# Shaping a nanobody against a BrnT family toxin

A phenylalanine on a helix lies at the heart of this binding site, flanked by aliphatic side chains and strand edges that offer backbone hydrogen bonds. The target is a BrnT family toxin from the Rhizobium/Agrobacterium group, possibly a single domain of it, and the binder is a nanobody. All structures and binding effects here are computed estimates that experiments would have to confirm.

Target sequence: MRKHGVGFQTAIRIFENAVLSWVDERAAYGELRHHTIGQIEGVVFLAVIHTDRAGKIRLISARPANRRERKRYDEEIRKRVEP

Starting nanobody: QVQLQESGGGLVQAGGSLRLSCVASGRSISTLAMVWFRQAPGKERKFVAAILGDETAYAESVKGRFTISRDNAKNTVHLQMNSLKPEDTAVYYCHSNDLTENKPYWGKGTQVTVSS

Folding the sequences together gives this model.
Amino acid sequence: MRKHGVGFQTAIRIFENAVLSWVDERAAYGELRHHTIGQIEGVVFLAVIHTDRAGKIRLISARPANRRERKRYDEEIRKRVEP
Amino acid sequence: QVQLQESGGGLVQAGGSLRLSCVASGRSISTLAMVWFRQAPGKERKFVAAILGDETAYAESVKGRFTISRDNAKNTVHLQMNSLKPEDTAVYYCHSNDLTENKPYWGKGTQVTVSS
């Protein structure tokens, strides 16, 4: 919990707003991992890693989004909300 | 392609309870982030509660009174609303993000009216 990650009660709040998600193709073939980038109140950007295993989602980690991830989010999501 | 249909709204007196349901089709809800929002007349749409896997989150104004849950067998998310107040009057929307297609889905909403 305290190893520089974000608590999952906080991380789930990114779903209050638009998110950008993709599958990590480098992940183990027996378990898909999803990377989801979102923001809380326009200020806190988080990267949340989760799996879909046998129809059950499991949160793996949550951390602040890095510069590349935030840039990708801004480019993809803000384009969707025009006008 | 996900379709969401809300139900369970209505008129209730303050202090009463309602249970909202959101039935999903096209995708199993066990693989989706499911969120309830509400929108009062003349106000912005506001977050109420979310569920992803075993994790839940609530707006501060509803903590202790509202409970989000899911029934995977019926592909349904519920919002149990207890100790209702006139301030809870709003149209309640079910929302999801399809994480594989990066596409948001909204239900049509269900009206909740709490009279004093």
């Amino acid at each position: 919990m305290r190893k520089h990650g974000v608590g999952f009660q906080t991380a789930i709040r990114i779903f209050e707003n638009a998110v950008l998600s993709w599958v990590d193709e480098r992940a183990a073939y027996g378990e898909l991992r999803h990377h989801t980038i979102g923001q809380i109140e326009g200020v806190v950007f988080l990267a949340v890693i989760h799996t879909d295993r046998a129809g059950k989602i499991r949160l793996i980690s949550a951390r602040p989004a890095n510069r590349r991830e935030r840039k990708r989010y801004d480019e993809e999501i803000r384009k969707r909300v025009e006008p | 392609q996900v379709q969401l249909q809300e139900s369970g709204g209505g008129l209730v007196q303050a202090g009463g309870s309602l249970r909202l349901s959101c039935v999903a089709s096209g995708r199993s809800i066990s693989t989706l982030a499911m969120v309830w929002f509400r929108q009062a007349p003349g106000k912005e749409r506001k977050f109420v509660a979310a569920i992803l896997g075993d994790e839940t989150a609530y707006a501060e104004s509803v903590k202790g009174r509202f409970t989000i849950s899911r029934d995977n067998a019926k592909n349904t998310v519920h919002l149990q609303m207890n100790s209702l107040k006139p301030e809870d009057t709003a149209v309640y929307y079910c929302h999801s993000n399809d994480l594989t297609e990066n596409k948001p889905y909204w239900g049509k909403g269900t009206q909740v009216t709490v009279s004093s």

Numbering is sequential along each chain, with no antibody scheme applied. The phenylalanine is target Phe15, contacted at the outset by binder Ala33 and Val35 in CDR1 and Leu52 in CDR2, while CDR3 lies along target residues 19 to 21. Every edit is to the binder, and each variant is built on and compared with the running best, initially the starting nanobody.

## Around the target helix

The first variant combines p.Ala50Val and p.Thr56Ser, with no appreciable change in predicted stability. In CDR2, Val50 rests on target Ile12 as alanine did, and Ser56, like threonine, only grazes target Gln9 and Ile12. Binder Glu55 also reaches target Ile12, but these conservative swaps leave the interface much the same, and neither is kept.

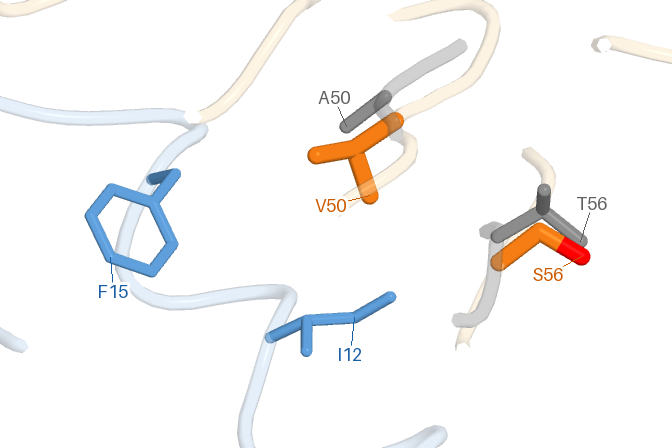
p.Ala50Val and p.Thr56Ser near target Ile12 and Phe15, with old side chains gray, new ones orange and target residues blue. Throughout, dashed lines are the polar contacts of just the one model drawn; some don't hold up in repeat predictions, and the text doesn't count them.

Pairing p.Thr56Arg with p.Leu99Ile is predicted to destabilize the complex. Binder Thr56 was marginal to the interface, while Leu99 in CDR3 lay against target Ser21. The variant cannot be placed reliably on the target, so it has no new contacts to interpret and is dropped.

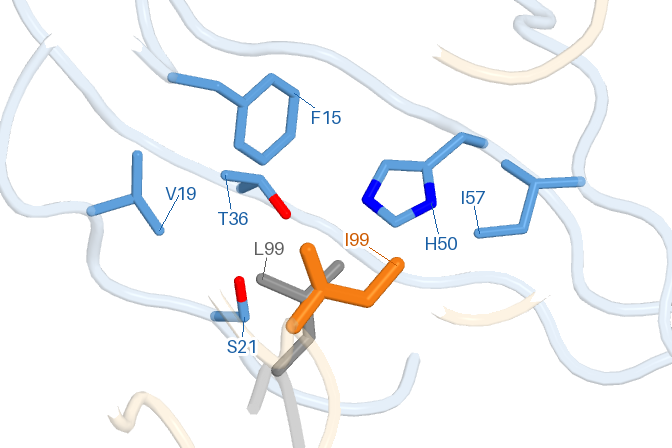
p.Leu99Ile with target Phe15, Val19, Ser21 and His50.

In CDR1, p.Leu32Tyr and p.Ala33Val give a predicted loss. Binder Leu32 brushed target Ile57, and Ala33 sat against target Phe15. Both side chains grow, which may crowd the area, but the binding geometry becomes too uncertain to tell. The starting design stays.

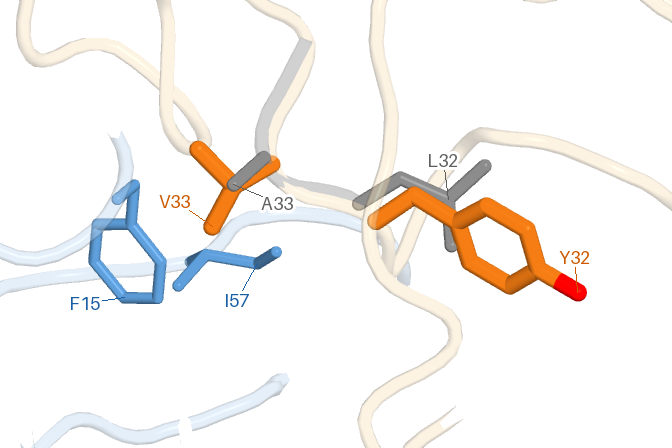
p.Ala33Val and p.Leu32Tyr beside target Phe15 and Ile57.

## CDR3 and the strand edge

With p.Thr56Val and p.Asn102Glu, the complex is predicted to be less stable, and the pair is set aside. Unlike the peripheral Thr56, binder Asn102 is closely engaged: it lies on target Leu20 and Ser21, hydrogen-bonds to the Ser21 backbone, and uses its own backbone to bond to target Arg80. Glutamate is longer and lacks the amide donor, a possible cause, though no dependable pose emerges.

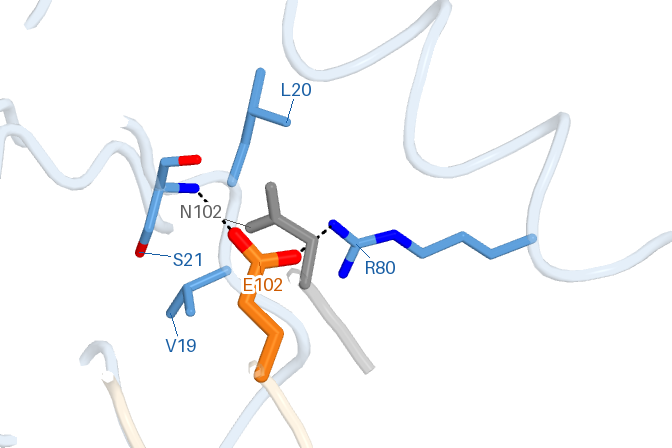
p.Asn102Glu near target Leu20, Ser21 and Arg80.

A predicted loss follows from p.Thr100Tyr with p.Asn102Ile. Binder Thr100 only skimmed target His34, and isoleucine cannot make the side-chain hydrogen bond of Asn102. The variant's placement is unresolved, and it is discarded.

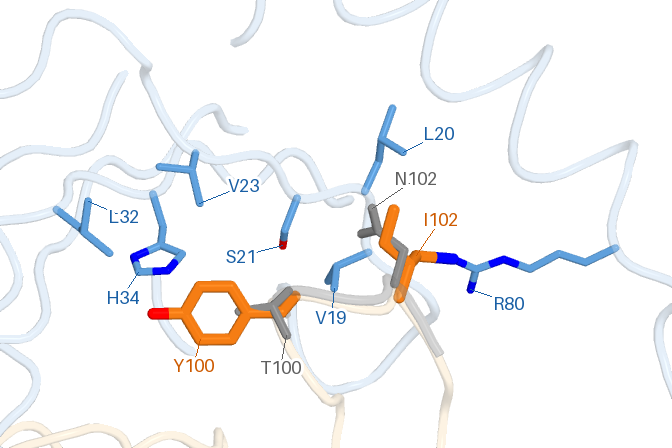
p.Asn102Ile and p.Thr100Tyr with target Leu20, Ser21, His34 and Arg80.

Together, p.Thr31Ser and p.Asn102Thr are predicted to destabilize the complex, so neither is retained. Serine lacks a methyl group of Thr31, which lay against target Gly55 in CDR1's part of the interface. Threonine at 102 is polar but has less reach than asparagine. Again there is no trustworthy pose. The repeated losses suggest that binder Asn102 matters, although it never changes alone.

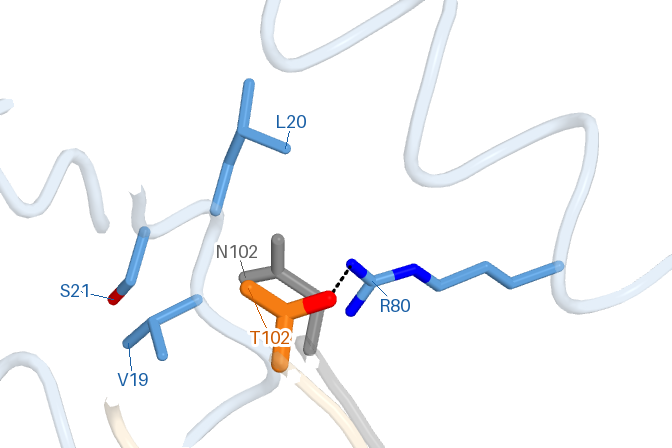
p.Asn102Thr beside target Val19, Leu20, Ser21 and Arg80.

## The hydrophobic patch and its neighboring loop

The combination of p.Ser28Ile and p.Leu52Val is predicted to stabilize the complex and becomes the running best. Binder Ile28 lightly touches target Gly55, where serine had no steady contact. Val52 keeps leucine's hydrophobic contacts with target Ile12, Phe15 and Ile57 but gives up Leu59. Elsewhere, binder Ser30, Glu55 and Asn97 gain packing on target Lys56, Ile12 and Phe15 respectively, while binder Ala50 eases off target Ile12 and Leu99 off target Ser21. The loops may be settling differently, but neither edit can take sole credit.

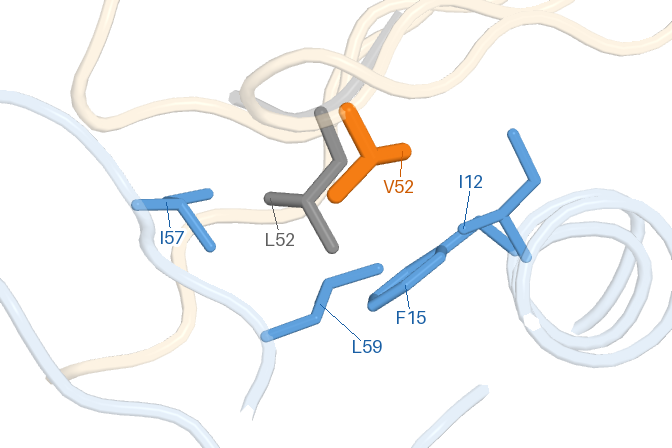
p.Leu52Val among target Ile12, Phe15, Ile57 and Leu59.

Applying p.Ser30Ile and p.Val52Leu brings a large predicted loss, with no credible pose, and both are rejected. Binder Ser30 hydrogen-bonded to the backbone of target Gly55, lay against Lys56 and paired backbone to backbone with Ile57. Since the starting design accommodated Leu52, replacing that small hydroxyl side chain with a branched hydrocarbon is the likelier cause.

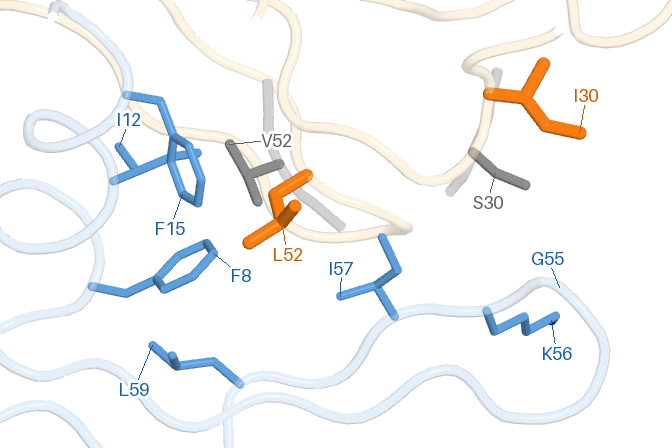
p.Val52Leu and p.Ser30Ile with target Ile12, Phe15, Gly55, Lys56 and Ile57.

For p.Ile28Tyr with p.Val52Ile, the result is a predicted loss. Binder Tyr28 gives up the light touch on target Gly55, while Ile52 keeps valine's contacts and recovers target Leu59. The extra hydrophobic contact does not carry the pair, so Ile28 and Val52 stay.

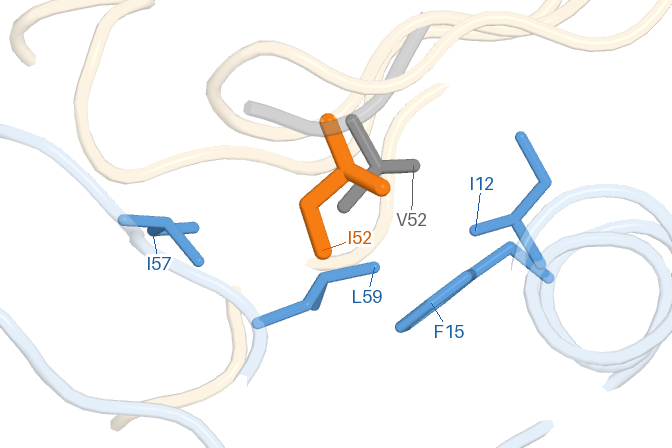
p.Val52Ile facing target Ile12, Phe15, Ile57 and Leu59.

## CDR3 and the flanks of the site

Two CDR3 edits, p.Leu99Pro and p.Pro104Glu, yield a predicted gain and join the running best. Binder Leu99 had been resting on target Phe15 and His50; proline keeps His50 and makes a backbone hydrogen bond to target Ser21. Glu104 lies against target Ala18, where proline had no steady partner. Binder Asn97 gains a hydrogen bond to the backbone of target Asn17, while binder Val35 loosens from target Phe15. Because proline restricts backbone shape, relocating it may help the loop follow the target's backbone.

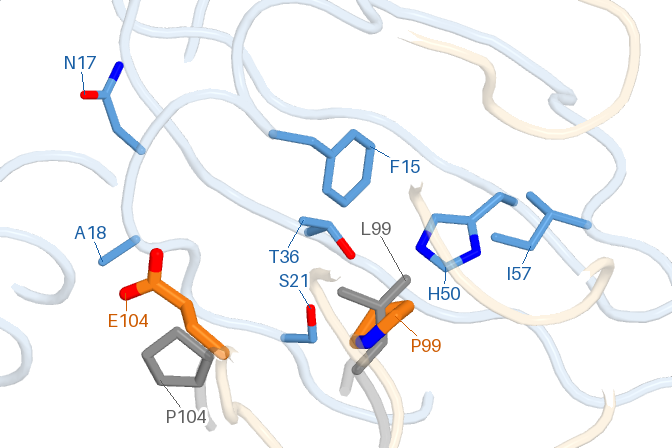
p.Leu99Pro and p.Pro104Glu with target Phe15, Asn17, Ala18, Ser21 and His50.

Introducing p.Gly53Tyr and p.Glu104Tyr is predicted to destabilize the complex severely. Binder Gly53 in CDR2 passed close to target Lys56 and Ile57, and Glu104 rested on target Ala18. Either position might lack room for a ring, but the uncertain pose cannot show which. Neither edit survives.

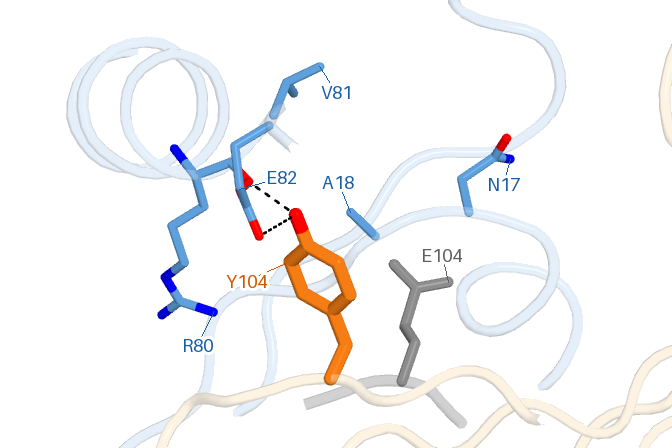
p.Glu104Tyr near target Asn17, Ala18 and Arg80.

The CDR1 pair p.Ser30Tyr and p.Leu32Trp produces a steep predicted loss and is dropped. Aromatic rings replace the hydrogen-bonding serine beside target Gly55 and the leucine that skimmed target Ile57. They may disturb the backbone pairing there, though no reliable arrangement is found.

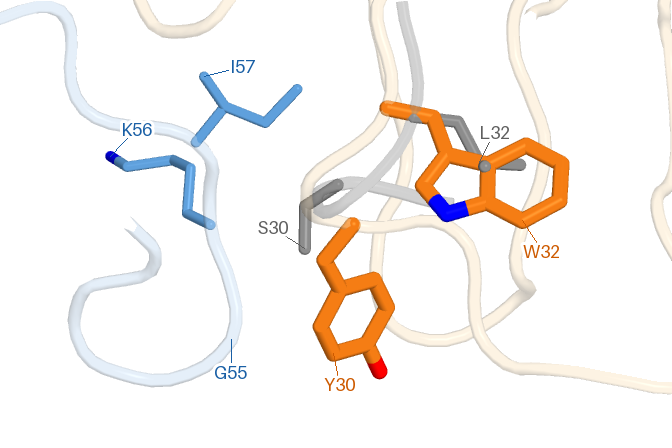
p.Ser30Tyr and p.Leu32Trp laid onto the earlier design's pose, with target Gly55, Lys56 and Ile57.

When p.Val35Trp accompanies p.Gly53Glu, predicted stability falls sharply. Binder Val35 only brushed target Phe15, and Gly53 target Lys56 and Ile57, but light contact need not mean free space. Glutamate might seem a match for the lysine, yet glycine also permits backbone angles that other residues resist. The variant has no convincing pose and is discarded.

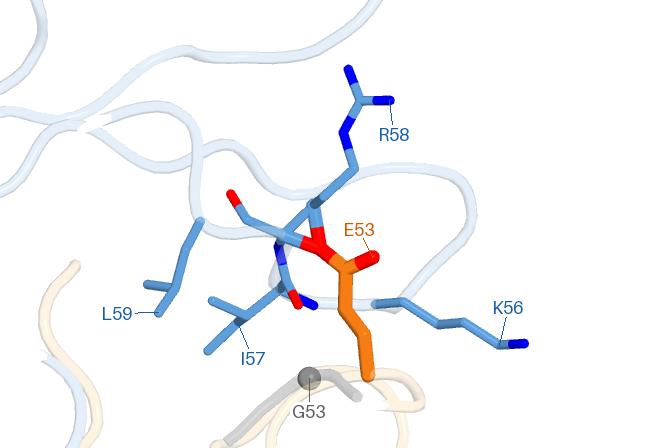
p.Gly53Glu beside target Lys56, Ile57 and Arg58.

## Across the central face

Combining p.Thr56Ile and p.Pro99Ile leaves predicted stability essentially unchanged. Binder Ile56 makes a backbone hydrogen bond to target Gln9, and Ile99 trades proline's backbone bond for packing on target Ser21 and His34 as well as His50. Binder Val35 returns to target Phe15, Asn97 bonds to the backbone of target Val19, and Asn102 recovers a lapsed bond to target Arg80. These additions bring no net benefit and are not kept. Isoleucine is tolerated at 99 here, hinting that Arg56 was the earlier problem.

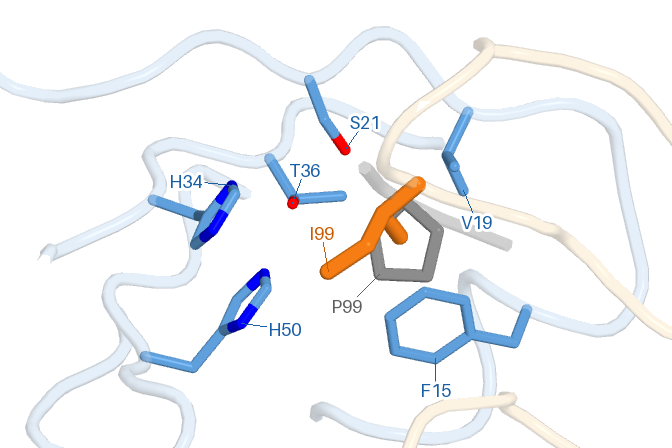
p.Pro99Ile with target Phe15, Ser21, His34 and His50.

The edits p.Ile28Ser and p.Glu55Tyr amount to a predicted loss and are rejected. Binder Ser28 lets go of target Gly55, while Tyr55 in CDR2 covers the same target Phe8, Ile12 and Leu59 as glutamate. Added contacts from binder Asp54, Pro99 and Asn102 do not compensate. Both variants that remove Ile28 lose ground, suggesting a value that its faint contact does not explain.

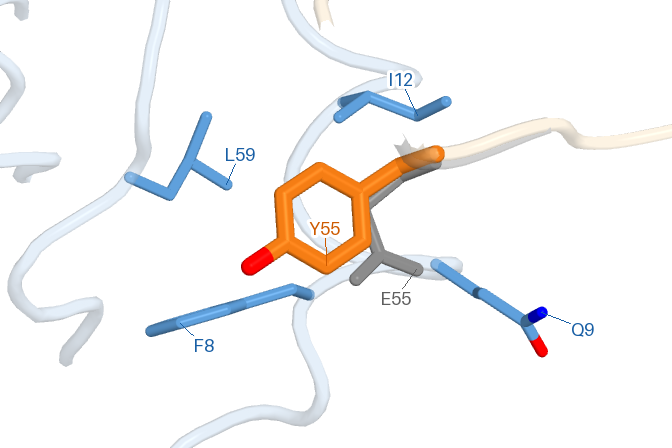
p.Glu55Tyr against target Phe8, Ile12 and Leu59.

With p.Val52Phe and p.Asp54Met, the prediction is about level, and the running best stands. Binder Phe52 extends valine's contacts to target His50 and Leu59. Met54 gives up aspartate's salt bridge to target Lys56 and merely grazes target Ile57. Binder Ser30 loses its packing on that lysine and its backbone pairing with that isoleucine, while binder Arg70 no longer sits near the lysine's like charge. Gains and losses may cancel, but position 52 can evidently hold a ring.

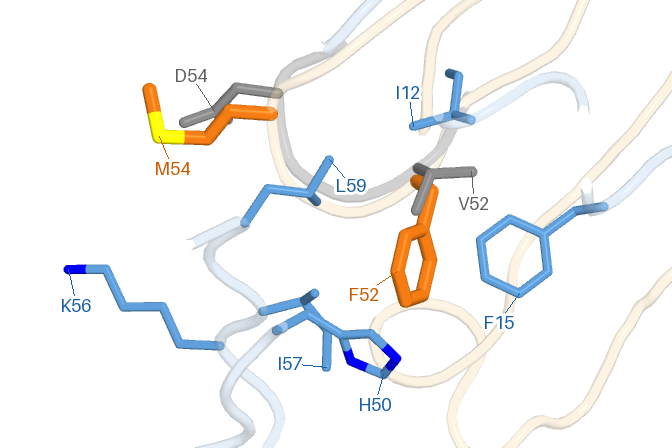
p.Val52Phe and p.Asp54Met with target Phe15, His50, Lys56, Ile57 and Leu59.

The pair p.Ala33Ser and p.Thr100Ser is predicted to stabilize the complex and is carried forward. Binder Ser33 rests on target Phe15 as alanine did, Ser100 eases away from target His34, and Asn102 regains its backbone bond to target Arg80. That bond also returned in variants that did not improve, so the contacts leave this gain largely unexplained.

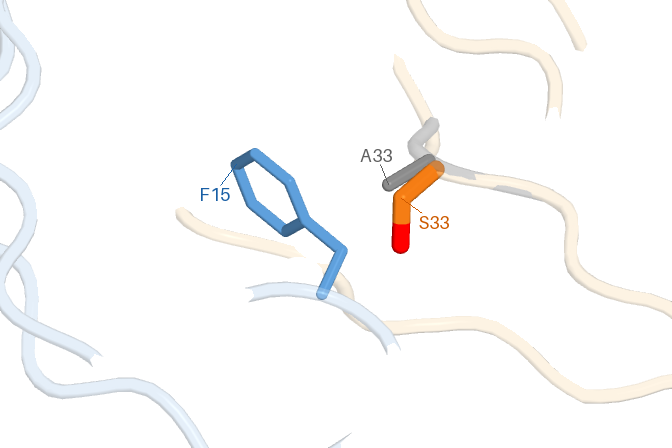
p.Ala33Ser beside target Phe15.

In CDR2, p.Ala50Pro with p.Gly53Val gives a large predicted loss and is abandoned. Binder Ala50 lightly touched target Ile12, and Gly53 skirted target Lys56 and Ile57. Proline removes a backbone donor and valine limits flexibility, so either could distort the hairpin; the pose is too doubtful to decide.

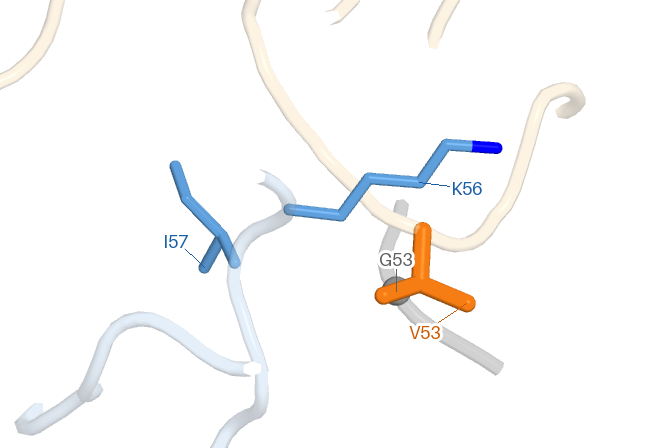
p.Gly53Val near target Lys56 and Ile57.

Making p.Ser30Arg and p.Pro99Tyr is predicted to destabilize the complex, so neither is adopted. Binder Arg30 keeps the backbone pairing with target Ile57 and lies on target Gly55 and Lys56, but loses serine's hydrogen bond to Gly55. Tyr99 reaches beyond target His50 to His34 and Ile57. The missing bond or the lost proline rigidity may outweigh this broader packing.

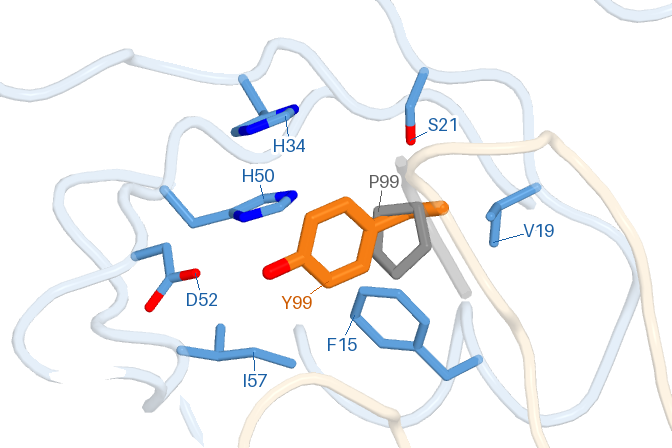
p.Pro99Tyr with target His34, His50 and Ile57.

## What the target asks of a binder

The best design overall carries p.Ser28Ile, p.Ala33Ser, p.Leu52Val, p.Leu99Pro, p.Thr100Ser and p.Pro104Glu. It is predicted to form a far more stable complex than the starting nanobody, with a confidently modelled interface.

Final nanobody: QVQLQESGGGLVQAGGSLRLSCVASGRIISTLSMVWFRQAPGKERKFVAAIVGDETAYAESVKGRFTISRDNAKNTVHLQMNSLKPEDTAVYYCHSNDPSENKEYWGKGTQVTVSS

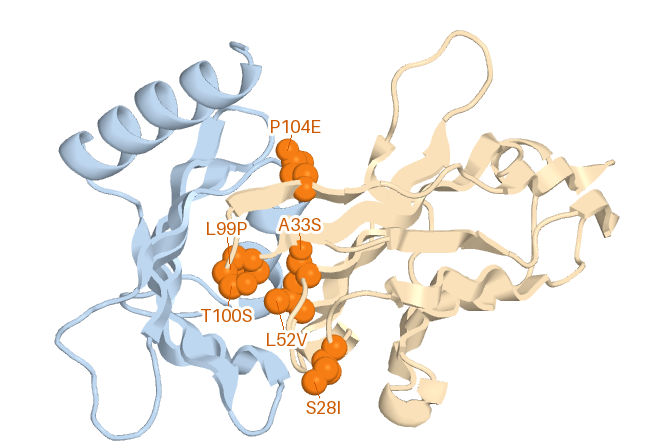
The final complex, with the target pale blue, the binder pale orange and side chains that differ from the start as orange spheres.

The predictions favor compact coverage of the hydrophobic center: binder Val52 against target Ile12, Phe15 and Ile57, a small residue at 33 over Phe15, and the aliphatic stem of Glu55 against target Phe8, Ile12 and Leu59. Binder framework residues Phe37 and Phe47, never varied, rest on target Glu16.

On the flanks, they favor short polar side chains that meet the target's backbone: binder Ser30 at target Gly55, Asn97 at target Phe15 and Asn17, and Asn102 at target Ser21. Binder Asp54 supplies a salt bridge to target Lys56. Binder Ile28, Pro99, Ser100 and Glu104 belong to the favored combination, although their individual contributions are unresolved.

The predictions argue against replacing binder Ser30, Gly53 or Asn102, or enlarging Leu32, since every variant that does so loses ground, always alongside another edit. They also discourage adding bulk merely to touch more of the target, as broader packing at binder positions 52 and 99 brings no predicted gain in the pairs tried.